The target is a YppE family protein from Peribacillus tepidiphilus.

Target sequence: MDYENVRSATNDLIRLNNRCNEIFEETRRNDKEPDFYQQVKPFADEVQGTSEKWLELMGNWIKKENPRYIHLIQCIQTVENLNMIAVQAFYPKTSYNRFKSHYQSVDFQLKNILKHVSDCVHGN

Starting nanobody binder, numbered sequentially along its chain: QVQLQESGGGLVQAGGSLRLSCAASGTSVSRNIMGWYRQAPGKEREFVATISKLGIRVYADSVKGRFTISRDNAKNTVYLQMNSLKPEDTAVYYCAVFELDEGGDPDELAYWGQGTQVTVSS

Computed backbone of the complex, before any changes:
């Protein structure tokens, strides 16, 4: 059963999303353009790889358990937003409001998924 | 007004290939999540493949390695290349666009084509 793997992978994405927000706040303090190959690409690649693994796990879990409140398209949207802000976090020109909106949306969706996965295990 | 028109379905023997096309109007295949779903008789519509705005591709396990989603932004068209077809792939295939907004309700406007029949004979 993929339940524990789904929980672990979801927590990994929550941590990466928080790192996006930390990077963004540092970027705004420093007001400096990043080095793409030394800074942006390594982090973006980590987010991409981790989120691809998560989507694979979610797809399998959704097909097997057919959960009522978790939709694959929302998982794809969440990964899209996470991968987008993983890059945008490094650039001083990124809109504060747009970034925070995406960051908060990703956080909400991942925590909602974590809650529903936990409810399935506890018989809720 | 969003319209999606699928084509390229048909009858094919197991092991064969087909390429489905989905021509979009009233929306942009490059600015939205595009997907393929299928529905076999007596079953619910199931996910096949998506391609995101950034080009992230996701596939159902049952088709991974055999199917490839792609798009041509100049023609505003999404494709599904289906190789090594099996009788289990027999279904009506639907194109979908998900016009989701940043910062808004994640649910959004899903628009569906009329579907194209794929029949794989054993």
């Amino acid at each position: 059963m993929d339940y524990e793997n789904v929980r672990s992978a979801t927590n990994d994405l929550i941590r990466l999303n928080n790192r996006c927000n930390e990077i963004f706040e540092e970027t705004r303090r420093n007001d400096k353009e990043p080095d793409f190959y030394q800074q942006v690409k390594p982090f973006a690649d980590e987010v991409q790889g981790t989120s691809e693994k998560w989507l694979e796990l979610m797809g399998n879990w959704i097909k097997k358990e057919n959960p009522r409140y978790i939709h694959l398209i929302q998982c794809i949207q969440t990964v899209e937003n996470l991968n987008m802000i993983a890059v945008q976090a490094f650039y001083p020109k990124t809109s504060y409001n747009r970034f925070k909106s995406h960051y908060q949306s990703v956080d909400f969706q991942l925590k909602n998924i974590l809650k529903h996965v936990s409810d399935c295990v506890h018989g809720n | 007004q969003v319209q999606l028109q699928e084509s390229g379905g048909g009858l094919v023997q197991a092991g064969g290939s087909l390429r489905l096309s989905c021509a979009a109007s009233g929306t942009s295949v490059s600015r939205n999540i595009m997907g393929w779903y299928r529905q076999a008789p007596g079953k619910e519509r199931e996910f096949v493949a998506t391609i995101s705005k950034l080009g992230i591709r996701v596939y159902a396990d049952s088709v991974k390695g055999r199917f490839t989603i792609s798009r041509d932004n100049a023609k505003n068209t999404v494709y599904l290349q289906m190789n090594s077809l099996k009788p289990e792939d027999t279904a009506v295939y639907y194109c979908a666009v998900f016009e989701l907004d940043e910062g808004g309700d994640p649910d959004e406007l899903a628009y569906w084509g009329q579907g194209t029949q794929v029949t794989v004979s054993s």

The structures here are computer models, and all effects on binding are predicted from them, not measured.

## Trial 1: Leu54 and Pro106

What happens when the binder takes two edits together, leucine 54 to isoleucine in CDR2 and proline 106 to alanine in CDR3?

Result: The pair ranks worse, so the starting design remains the incumbent. Leu54 rests against target Glu80 and hydrogen-bonds to it through the backbone, while Pro106 only grazes target Gln74. The variant has no reliable modelled placement, and neither edit can be blamed alone.

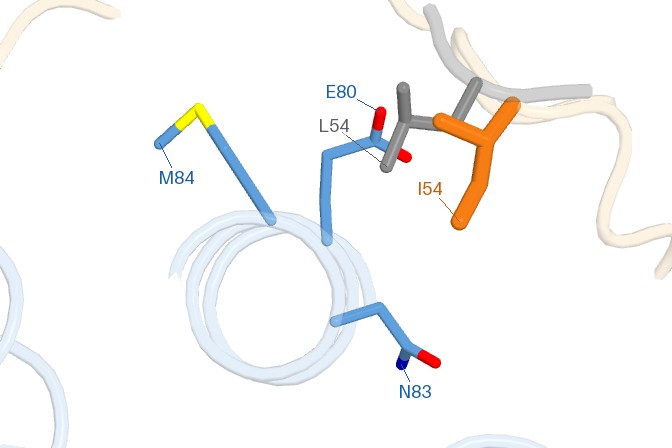
Leucine 54 to isoleucine, with the old side chain gray, the new one orange, and target Glu80, Asn83 and Met84 blue. Throughout, dashed lines are the polar contacts of just the one model drawn; only those that persist from model to model count as bonds in the text.

## Trial 2: Ile56

How does isoleucine 56 to proline in CDR2 fare?

Result: It is predicted to impair binding severely. Ile56 lightly touches target Val79, Glu80 and Asn83; with proline, the binder's placement is uncertain. Proline restricts the backbone and removes its amide hydrogen, which may distort the loop.

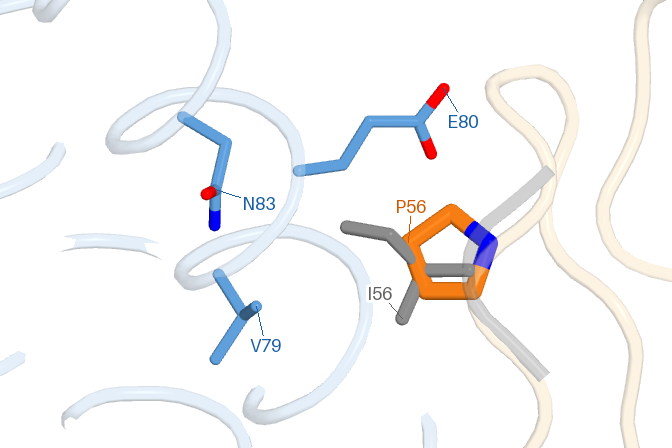
Isoleucine 56 to proline, beside target Val79, Glu80 and Asn83.

## Trial 3: Leu54

What does an aromatic edit in CDR2, leucine 54 to phenylalanine, do?

Result: The ranking is about level, and leucine stays. Phe54 keeps the backbone hydrogen bond and packing with target Glu80 and adds target Met84. Binder Ile56 and Glu102 also settle against target Glu80 and Ser105, respectively. The ring appears to fit, but the added contacts bring no predicted gain.

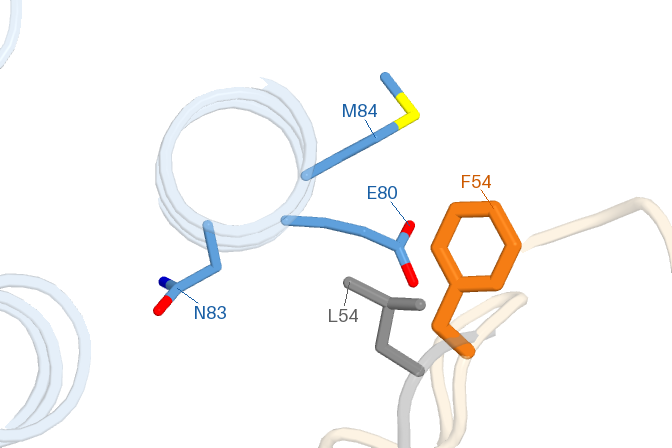
Leucine 54 to phenylalanine, near target Glu80, Asn83 and Met84.

## Trial 4: Ile56

How does the binder respond to a polar edit, isoleucine 56 to asparagine?

Result: It ranks far worse. Isoleucine's light contacts with target Val79, Glu80 and Asn83 give way to a complex too uncertain to interpret. Since proline also fares badly, a branched hydrophobic side chain here may support the loop or its fit.

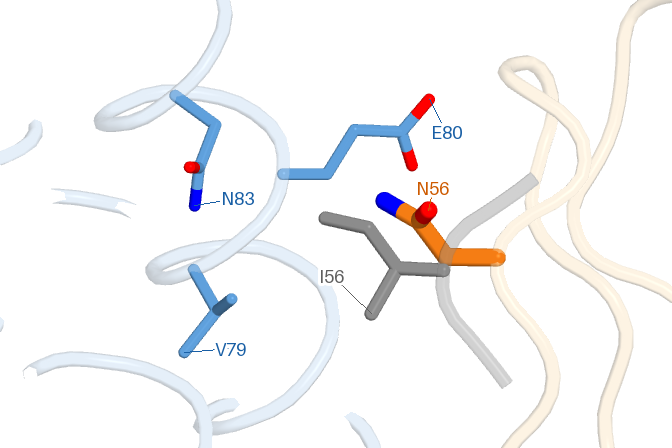
Isoleucine 56 to asparagine, with target Val79, Glu80 and Asn83.

## Trial 5: Lys53 and Asp105

What follows from combining lysine 53 to proline in CDR2 with aspartate 105 to glycine in CDR3?

Result: The pair is predicted to improve binding and is carried forward. Pro53 still lies against target Glu80 but loses lysine's backbone hydrogen bond to it. Position 105 has no stable target contact either way. Binder Phe47 gains packing with target Ile76, and binder Ser52 with target Glu80. Proline may steady CDR2, but its share cannot be separated from glycine's.

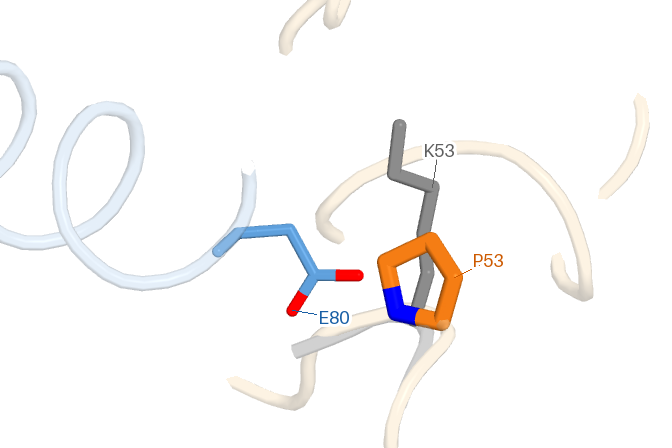
Lysine 53 to proline, beside target Glu80.

## Trial 6: Ser52

What is the effect of serine 52 to threonine in CDR2?

Result: The design ranks better and becomes the incumbent. Both residues hydrogen-bond to target Glu80 and pack against it, so the contacts do not explain the difference. Threonine's extra methyl group may help orient the hydroxyl toward the carboxylate.

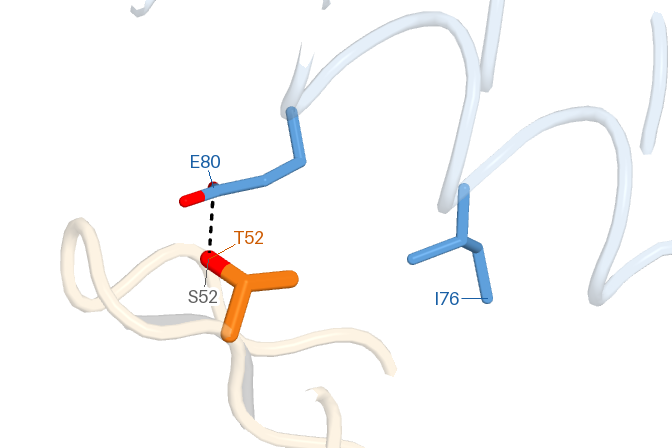
Serine 52 to threonine, near target Ile76 and Glu80.

## Trial 7: Thr52 and Pro53

With Gly105 retained, how do threonine 52 to serine and proline 53 to lysine affect the binder?

Result: They bring a large predicted loss. Ser52 lacks threonine's hydrogen bond and only brushes target Ile76 and Glu80, although Lys53 regains its backbone bond to Glu80. The binder shifts: its Leu54 leaves target Asn83 and Met84, and its Asp61 loses a salt bridge to target Lys63. New packing of binder Val58 on target Leu55 and binder Leu100 on target Ile73 does not compensate. Thr52 and Pro53 together appear to seat CDR2, and both stay.

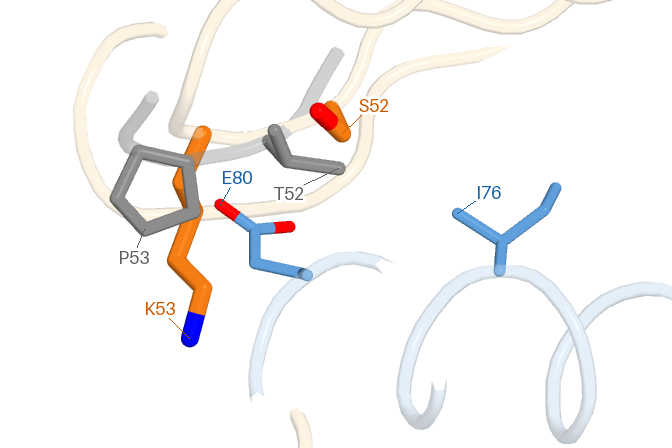
Threonine 52 to serine and proline 53 to lysine, with target Ile76 and Glu80.

## Trial 8: Pro53

What about a single CDR2 edit, proline 53 to asparagine?

Result: This is predicted to diminish binding sharply. Pro53 sits against target Glu80, whereas the asparagine variant cannot be placed with confidence. Losing the ring's constraint on the backbone is a plausible cause.

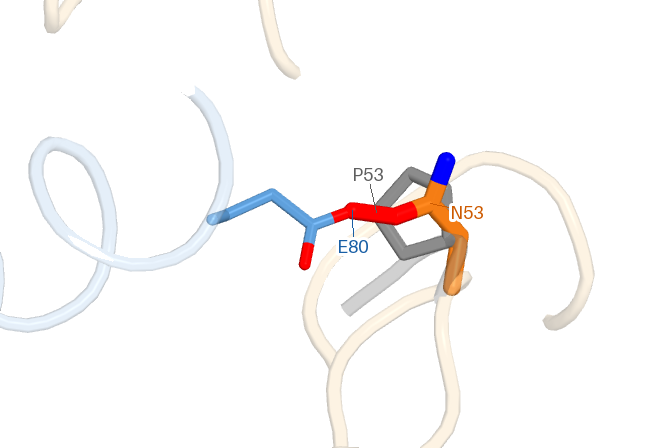
Proline 53 to asparagine, next to target Glu80.

## Trial 9: Phe98

How does phenylalanine 98 to leucine in CDR3 compare with the incumbent?

Result: It ranks worse, so phenylalanine stays. Both side chains meet target Ile73, leaving no lost contact to explain the outcome. The broader aromatic ring may cover that hydrophobic residue more fully.

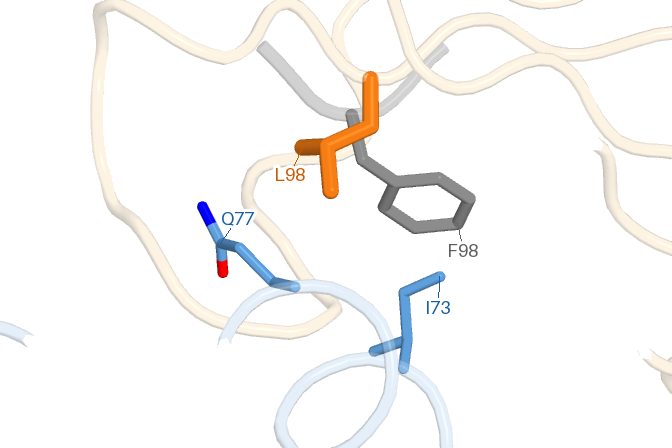
Phenylalanine 98 to leucine, near target Ile73 and Gln77.

## Trial 10: Leu100

What does the opposite exchange nearby in CDR3, leucine 100 to phenylalanine, do?

Result: It is predicted to boost binding and joins the incumbent. Leu100 only skims target Gln77, Glu80 and Asn81, while Phe100 packs against Gln77. The larger ring probably fills space along the target helix that leucine leaves open.

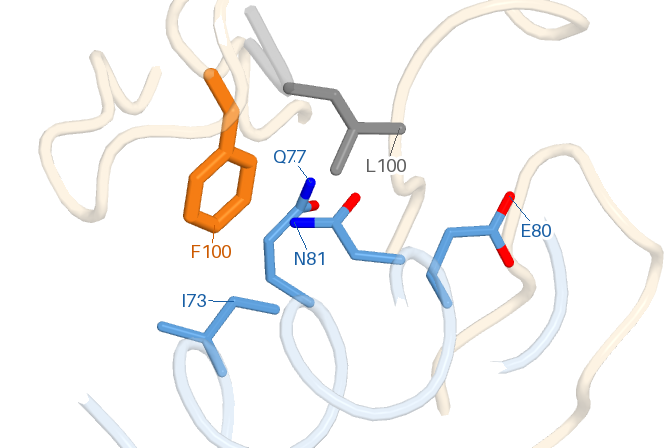
Leucine 100 to phenylalanine, with target Ile73, Gln77, Glu80 and Asn81.

## Trial 11: Glu108

How does glutamate 108 to tyrosine in CDR3 fare?

Result: A predicted gain makes this the new incumbent. Glu108 scarcely reaches target Ile73 and Gln74, but Tyr108 lies against both. Target Gln74 also gains packing from binder Phe100 and a backbone hydrogen bond with binder Pro106, while binder Ile56 closes on target Asn83. A ring likely suits the nonpolar Ile73 better than a carboxylate does.

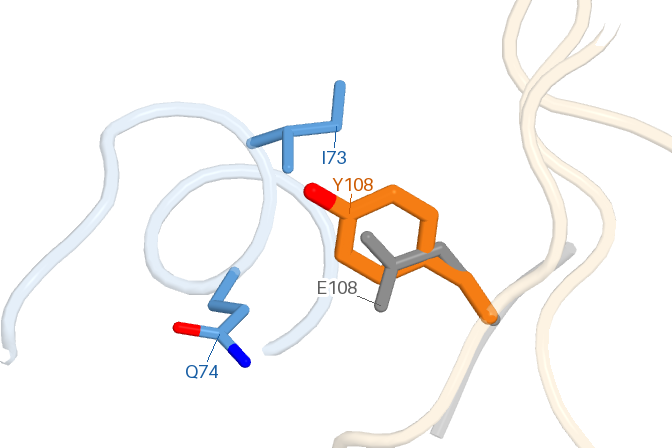
Glutamate 108 to tyrosine, beside target Ile73 and Gln74.

## Trial 12: Gly103

What happens when glycine 103 to asparagine adds a side chain to CDR3?

Result: Predicted binding is essentially unchanged, and glycine stays. Either residue makes a backbone hydrogen bond with target Ser101, which may explain the tolerance. A new backbone bond between binder Gly104 and target Ser105 brings no clear advantage.

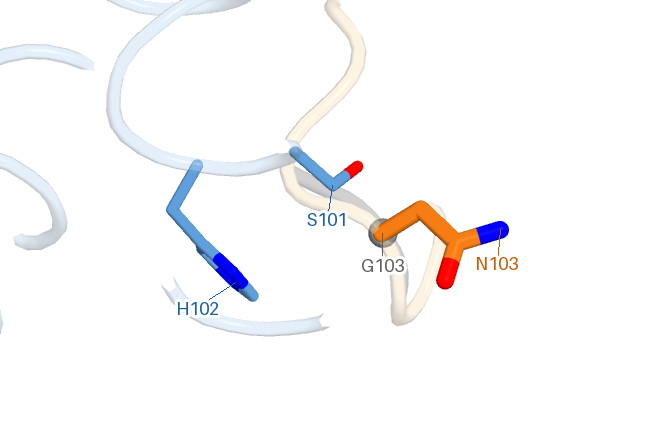
Glycine 103 to asparagine, near target Ser101 and His102.

## Trial 13: Pro106

What is the effect of proline 106 to tyrosine in CDR3?

Result: It ranks about the same, so the incumbent stands. Tyr106 keeps the backbone hydrogen bond to target Gln74, lies along target Gln77, Thr78, Ser105 and Gln109, and hydrogen-bonds to target Asn81. Binder Gly104 also gains a backbone bond to target Ser105. The contacts do not explain the tie; the cost of stripping water from polar groups may offset them.

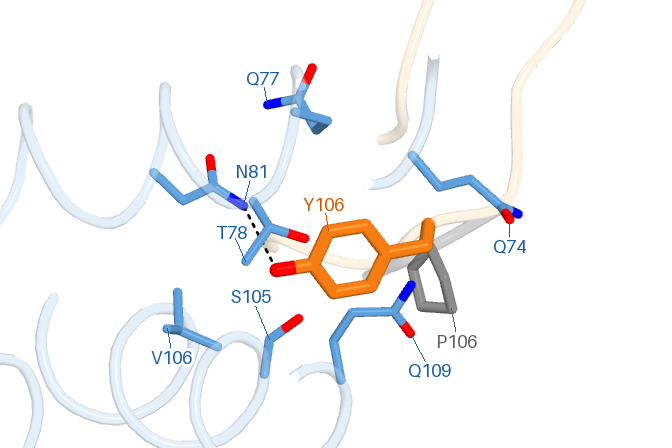
Proline 106 to tyrosine, with target Gln74, Gln77, Thr78, Asn81, Ser105, Val106 and Gln109.

## Trial 14: Gly103

How does the binder respond to a charged edit, glycine 103 to aspartate?

Result: There is no clear predicted change, and the edit is not kept. The backbone hydrogen bond to target Ser101 persists, as it does with asparagine, suggesting that the side chain matters little here.

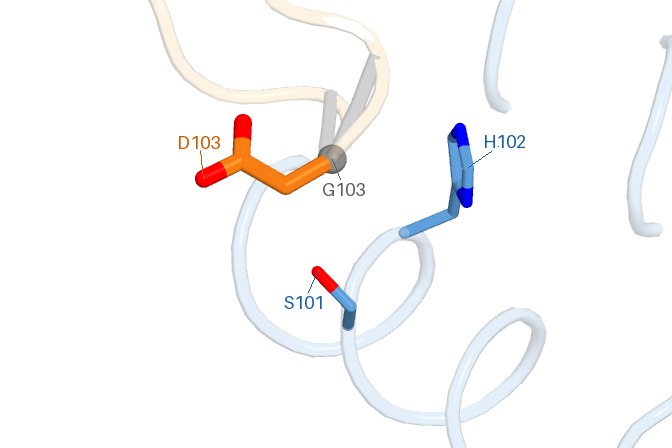
Glycine 103 to aspartate, beside target Ser101 and His102.

## Trial 15: Pro53

What does proline 53 to tyrosine in CDR2 do?

Result: It ranks far worse, and proline stays. Tyr53 keeps the packing against target Glu80 and even adds a backbone hydrogen bond, so the contacts do not account for the loss. Taken with asparagine and lysine, this suggests that proline's control of loop shape matters more than that bond.

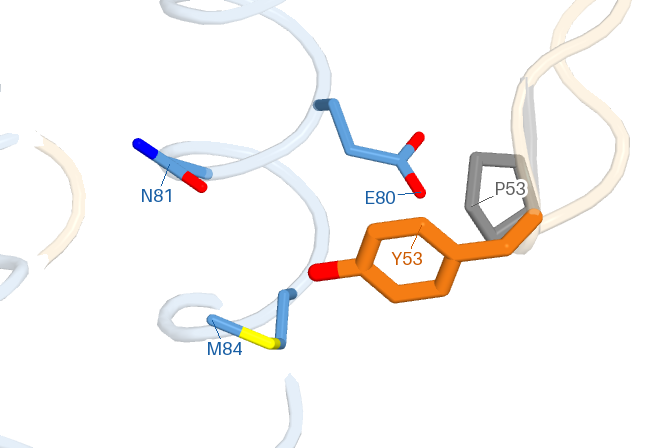
Proline 53 to tyrosine, near target Glu80, Asn81 and Met84.

## What the target wants

The best design is the incumbent from trial 11, which ranks far better than the start. It carries serine 52 to threonine, lysine 53 to proline, leucine 100 to phenylalanine, aspartate 105 to glycine and glutamate 108 to tyrosine.

Final sequence: QVQLQESGGGLVQAGGSLRLSCAASGTSVSRNIMGWYRQAPGKEREFVATITPLGIRVYADSVKGRFTISRDNAKNTVYLQMNSLKPEDTAVYYCAVFEFDEGGGPDYLAYWGQGTQVTVSS

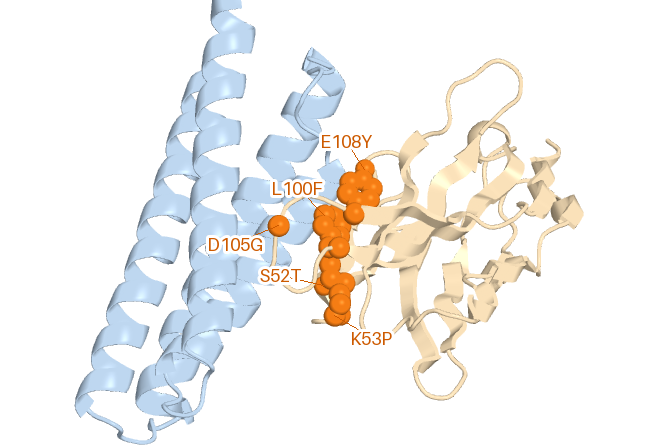
The final complex, with the target pale blue, the binder pale orange, and side chains that differ from the start as orange spheres.

The predictions favor a binder that covers the helical target surface from Leu72 to Met84. Around target Glu80, they favor a CDR2 with hydrogen-bonding threonine at 52 and proline at 53. Binder position 54 accepts leucine or phenylalanine, while 56 prefers isoleucine beside target Val79 and Asn83. Over target Ile73, Gln74 and Gln77, they favor aromatic rings at binder positions 98, 100 and 108.

Binder residues 102 to 104 and 106 contribute backbone hydrogen bonds, and the larger side chains tried at 103 and 106 offer no predicted gain. Binder Ile33, Phe47, Thr50 and Val58 supply further packing but are untested, and the contribution of Gly105 is unresolved.

The predictions disfavor replacing the binder's Pro53, putting proline or asparagine at 56, shrinking Phe98 to leucine, and pairing isoleucine at 54 with alanine at 106.